Side-chain edits in a minibinder against a cysteine-rich VLP

The target is a cysteine-rich VLP from Bacillales: MANLDPELMGTFRRKMKNPRHFHQVCGILCSKRCEDLRHHGRCCGMIDELSRCLNVPVTPYQRENAAQWLMTCGVDPQNRYHRKQMWNMVWGRR

The starting design is an 89-residue minibinder: DHLPVYIYPNLGPIMSREEQIELARLLAKPESKSEAKRLIRLLTKFMLGMAAGMSAKSIIEYLVNFGKEIGLSENEVRSIVEKTVKEVQ

Predicted starting complex, target first:
């Protein structure tokens, strides 16, 4: 499983502390299905959506790294239990 | 600069379609203290639906600064979150 770039993850976590951003990210995540995450182009598109939504510049390296992370994490965005696991990673254990 | 309103089918027991639409509207711009209080209530229901197993304490810690930004005291945020979590469970 690819590891997400720590700088990018930290920036996303900081942005997610704003409930407006949290709500927008949930909308992007829940618009996707597990099948979408098998497709590299769709994962890249999802990273682009997150970058625009959160106003976070993403380098080409970070974009590819994040797309690979999405493809390999085994998450179904429609699964509430899988969403709990993703939220735990993003919010830390606070 | 704003996303289309997405309706979350898995939230139906906790949060109706009407409430989800209202959440998106109020997140853009609550225009009164009454709307700010309602926004905190709707955000609490949303978070309970999105992140199973969240406690009132965790939700309060997350929302208190946002609540202050939109015109509420910490005590008002705490009261609304505690009441809402109790109602959902």

The site is mostly helical. Target Pro19, Phe22, His23, Cys26 and Cys30 offer a largely nonpolar surface, and the binder also touches the basic Lys17, Arg20 and Arg80. All structures and effects described here come from computation, not experiment. Each mutant is compared with the baseline, the best design so far.

1. M54L alters a binder loop residue with no steady contact, while Y62G removes a helix 3 tyrosine that hydrogen-bonds to the target's Met16 backbone and rests against Lys17, Pro19 and Phe22. Predicted affinity falls, and neither edit is kept. Leu54 reaches target Trp87, but Gly62 only grazes the surface. Losing the ring probably costs more than the leucine adds.

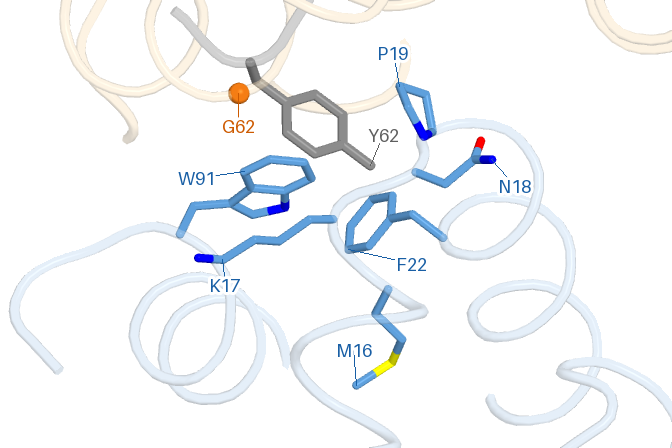
Y62G near target Met16, Lys17, Pro19 and Phe22, with the old side chain gray, the new residue orange and target residues blue. Each close-up shows one of several predicted models, with close polar atoms joined by dashes; the text goes by what most predictions agree on, which may be fewer bonds.

2. In helix 2, F46M replaces a ring lying against target Phe22, His23 and Cys26, and G49E changes a residue whose backbone hydrogen-bonds to target Arg80. The pair is predicted to be harmless but no improvement, so the baseline stands. Met46 loses only Cys26, while the Glu49 backbone also bonds to target Arg83. A loss and a gain may be canceling.

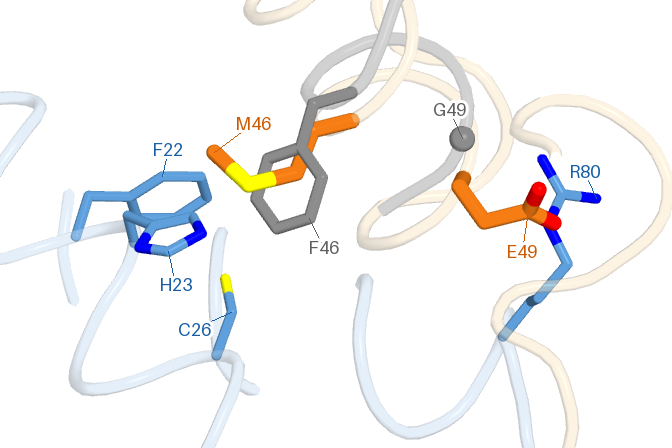
F46M and G49E with target Phe22, His23, Cys26 and Arg80.

3. L3E and A51I both lie in binder loops, where Leu3 touches target Gln24 and Ala51 has no lasting partner. Predicted affinity rises, and this mutant becomes the baseline. Glu3 makes no steady contact, whereas Ile51 settles against target Phe22, Lys84 and Trp87. Added nonpolar bulk beside those rings is a plausible reason, though the edits are not tested separately.

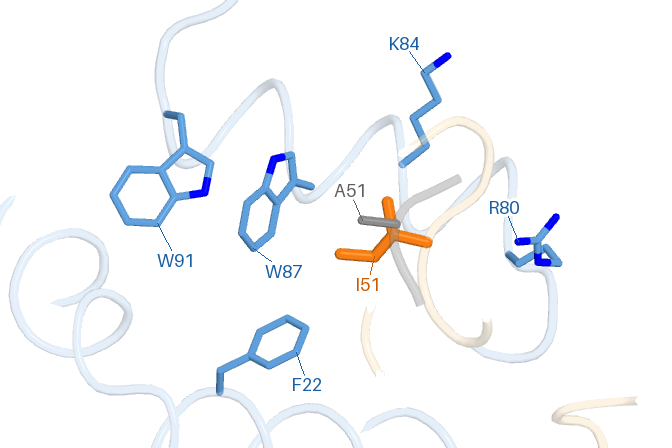
A51I among target Phe22, Lys84 and Trp87.

4. G53E and M54I change the loop where Gly53 brushes target Lys84 and Met54 now leans on Trp87. Predicted affinity holds level, and neither edit is adopted. Glu53 meets target Tyr81 and forms a salt bridge with Lys84, while Ile54 retains Trp87. Binder Tyr8, however, loses a hydrogen bond to the target's His23 backbone, perhaps offsetting the gain.

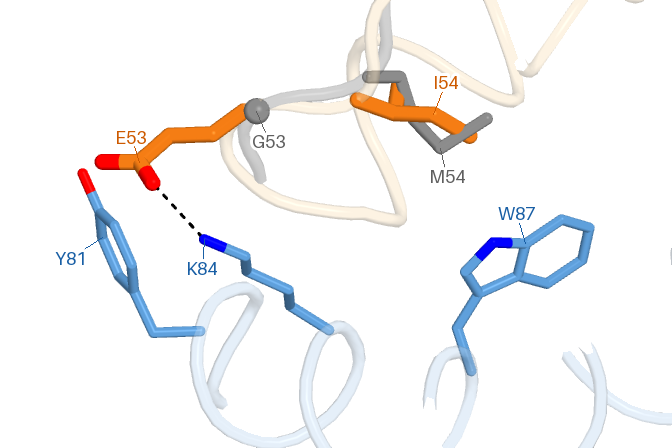
G53E and M54I beside target Tyr81, Lys84 and Trp87.

5. M47F replaces a helix 2 methionine touching target Phe22 and Trp87. It comes with Y62L, at a tyrosine whose contacts now extend to target Trp87 and Trp91. The calculation strongly disfavors this mutant, which is dropped. Phe47 keeps only Phe22, and Leu62 only Trp87, without the Met16 bond. Hydrophobicity alone seems a poor substitute for tyrosine, although either edit could contribute.

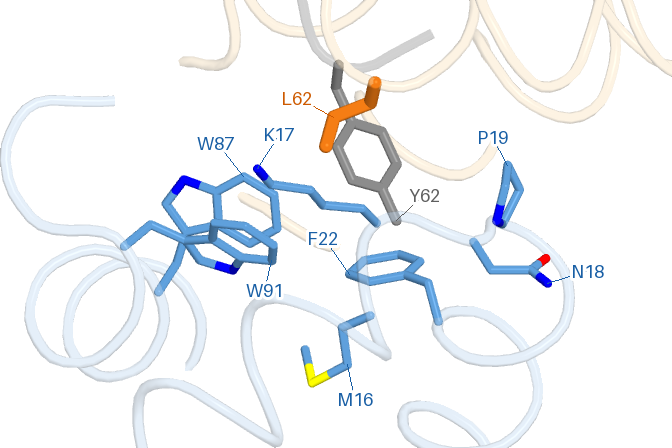
Y62L with target Met16, Phe22, Trp87 and Trp91.

6. F46I and Y62H replace the binder's ring against target Phe22, His23 and Cys26 and its tyrosine spanning target Met16 and the tryptophans. Predicted affinity falls sharply, leaving the baseline unchanged. Ile46 only skims Phe22 and His23, and His62 touches Trp87 alone. Histidine is aromatic but probably too short for that span, and branched isoleucine may fit poorly too.

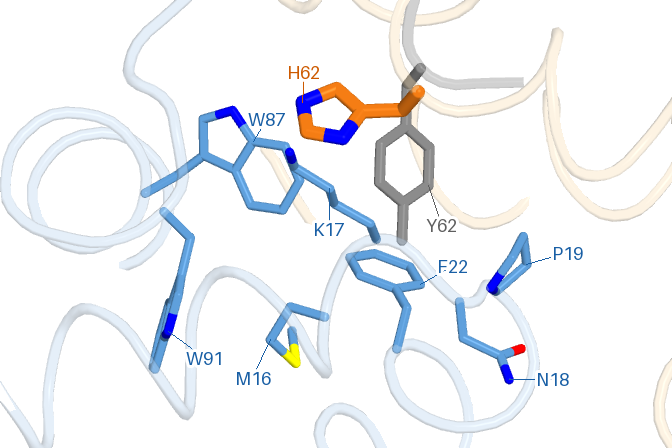
Y62H near target Met16, Pro19, Trp87 and Trp91.

7. E3L restores the starting leucine, and S58E puts an acid on helix 3. Neither outgoing residue has a steady target contact. The predicted effect is positive, and both edits are carried forward. Leu3 only brushes target Gln24, but Glu58 forms a salt bridge with Lys84, which binder Met54 now touches as well. Binder Leu27 gains target Pro19, and Ile51 gains Arg83, while Leu63 leaves Pro19. Charge pairing with closer packing nearby may explain the result.

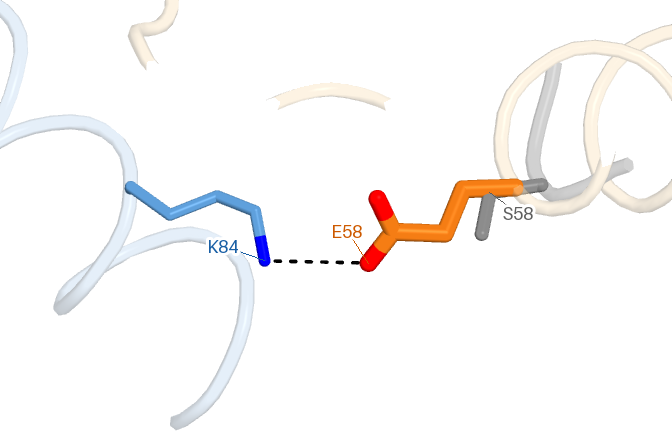
S58E beside target Lys84.

8. L27I edits a helix 1 leucine lying across target Pro19, Arg20 and His23, and L43F enlarges a helix 2 leucine on Pro19. The pair is predicted to be harmful and is set aside. Phe43 adds target Phe22, but Ile27 loses Pro19, and binder Met54 leaves Lys84. The leucines' shapes may seat the helices better.

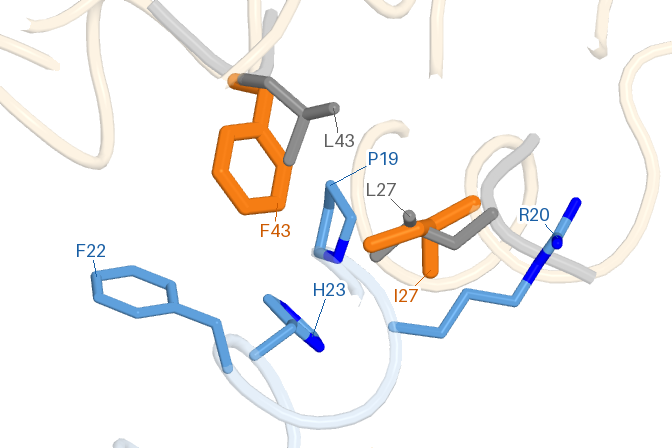
L27I and L43F with target Pro19, Arg20, Phe22 and His23.

9. L48A trims a helix 2 residue whose backbone bonds to target Arg80, while Y62R replaces the tyrosine bonded to Met16. The predicted effect is strongly negative, so the baseline stays. Ala48 preserves the backbone bond, but Arg62 touches only target Trp91, and packing by binder Met47 and Ile51 thins. A flexible, charged chain likely cannot stand in for the ring on this largely nonpolar patch.

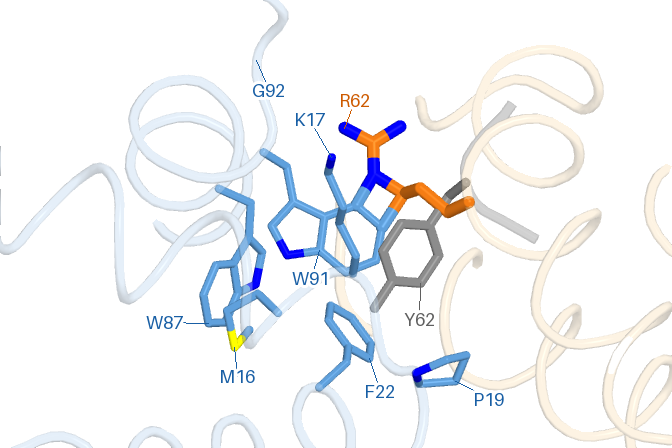
Y62R among target Met16, Phe22, Trp87 and Trp91.

10. L3F replaces the leucine grazing target Gln24, and I51F the isoleucine against Phe22, Arg83, Lys84 and Trp87. The calculation favors this mutant, making it the baseline. Phe3 has no steady partner and Phe51 keeps the same neighbors, while binder Tyr6 gains packing and hydrogen bonds with target His23. A ring at 51 may fill the aromatic patch better, or Phe3 may help indirectly by shifting the Tyr6 loop.

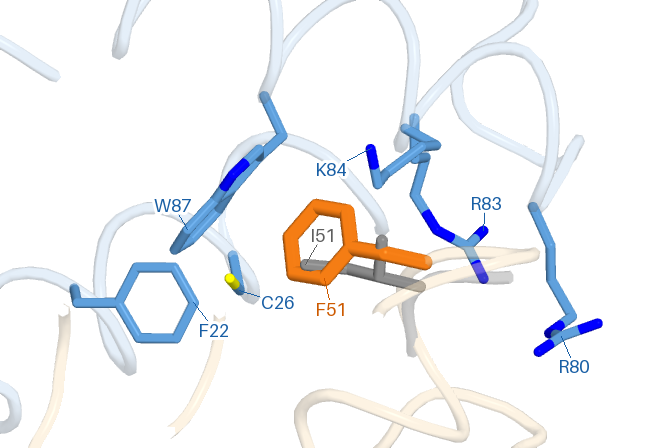
I51F with target Phe22, Arg83, Lys84 and Trp87.

11. M47W and F51K change binder residues that both contact target Phe22 and Trp87, with Phe51 also meeting Arg83 and Lys84. Predicted affinity falls steeply, and the mutant is discarded. It cannot be placed reliably on the target, so its contacts are unknown. Crowding by tryptophan and burial of lysine's charge are both possible causes.

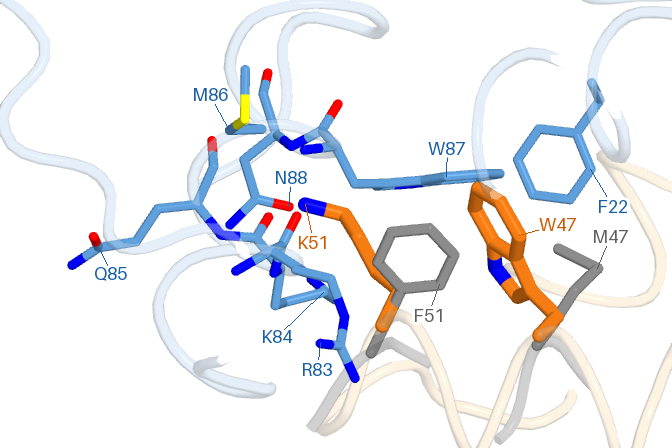
F51K and M47W laid onto the baseline's pose, near target Phe22, Lys84 and Trp87.

12. F46M again replaces the ring on target Phe22, His23 and Cys26, now alongside E61Y, at a helix 3 position without steady contact. The predicted effect is negative, and neither is kept. Met46 holds only Phe22, Tyr61 finds no partner, and binder Tyr6 loses its hydrogen bonds to His23. Since Met46 retains His23 in mutant 2, its cost may depend on the surrounding sequence.

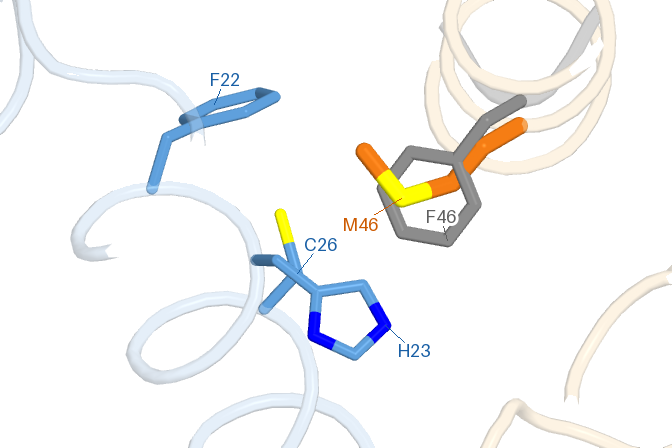
F46M beside target Phe22, His23 and Cys26.

13. M47I swaps the methionine on target Phe22 and Trp87, and E61A removes the binder glutamate that lacks a target partner. The calculation is essentially indifferent, and the baseline remains. Ile47 keeps both aromatic contacts, while Ala61 stays disengaged. Position 47 apparently accepts another aliphatic side chain of similar size.

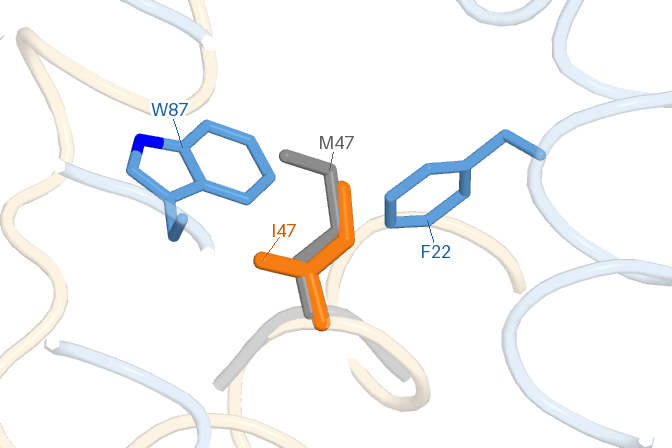
M47I with target Phe22 and Trp87.

14. M50Y edits a helix 2 residue against target Cys26, Cys30 and Arg83, and M54Q a loop residue against Lys84 and Trp87. This mutant is disfavored by the calculation and left behind. Tyr50 hydrogen-bonds to the Cys26 backbone and Gln54 to Lys84, but Tyr50 gives up Cys30 and binder Tyr6 leaves target His23. The new polar bonds may not repay those losses and the cost of shedding water.

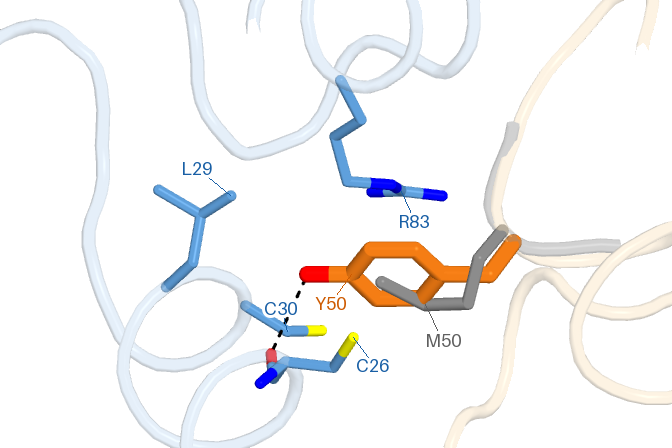
M50Y near target Cys26, Cys30 and Arg83.

15. P9Y replaces a loop proline touching target Cys30, and A28D a helix 1 alanine whose backbone bonds to Arg20. Predicted affinity is about unchanged, so neither edit is taken up. Tyr9 lies against target Gly27 and Cys30 and bonds to the Gly27 backbone, while Asp28 forms a salt bridge with Arg20. Binder Tyr6 again loses His23, possibly balancing these additions.

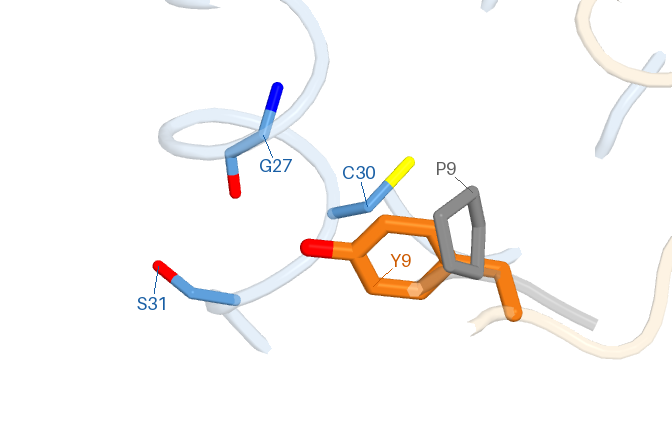
P9Y beside target Gly27, Cys30 and Ser31.

16. In helix 3, Y62T shortens the tyrosine linking target Met16 with the aromatic patch, and F66W enlarges a ring on Pro19. The pair is predicted to be harmful and is not retained. Thr62 reaches only target Trp91. Trp66 still meets Pro19, but binder Leu43 no longer does. As with the other Tyr62 replacements, lost reach is the likely problem.

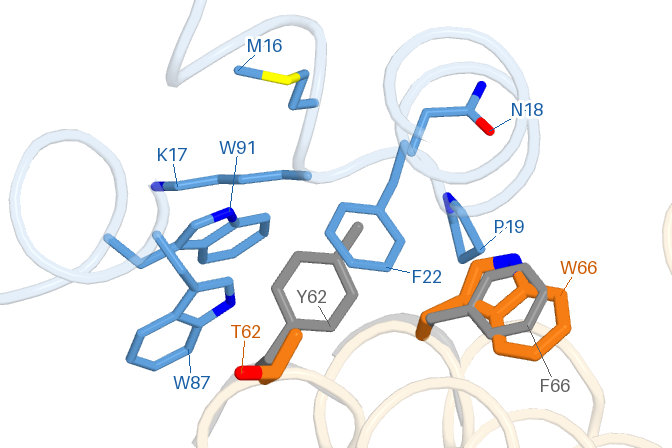
Y62T and F66W with target Met16, Pro19, Phe22 and Trp91.

The best design overall is mutant 10, which differs from the start by L3F, A51F and S58E. The calculation favors it by a large margin over the start and models its interface confidently.

Its sequence is: DHFPVYIYPNLGPIMSREEQIELARLLAKPESKSEAKRLIRLLTKFMLGMFAGMSAKEIIEYLVNFGKEIGLSENEVRSIVEKTVKEVQ

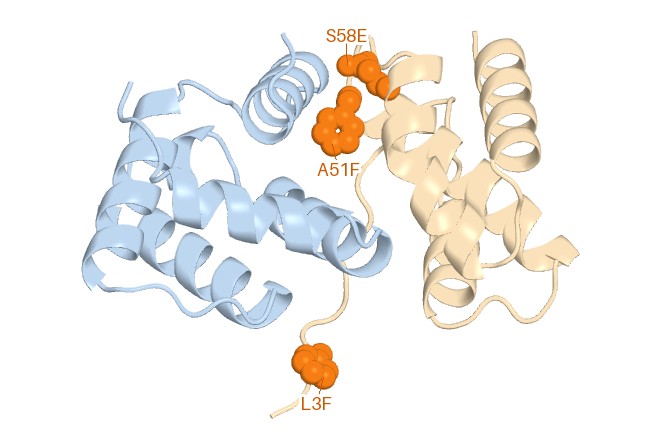
The final complex, with the target pale blue, the binder pale orange and the side chains changed by L3F, A51F and S58E as orange spheres.

Against this target, the predictions favor close nonpolar coverage of Pro19, Phe22 and Trp87, with charge pairing alongside. Because the edits come in pairs, individual preferences remain inferences. Binder position 62 appears to need tyrosine for its broad packing and its bond to the target's Met16 backbone. Position 51 suits a large hydrophobic residue such as phenylalanine, 47 methionine or isoleucine, and 58 a glutamate facing target Lys84.

The predictions also favor keeping binder Leu27, Leu43, Phe46 and Met50, and the Tyr6 contact with target His23. Backbone bonds from binder residues 48, 49 and 52 to target Arg80 complete the modeled interface. Avoid replacing Tyr62, combining extra bulk at 47 with charge at 51, or adding polar bonds at the expense of existing contacts.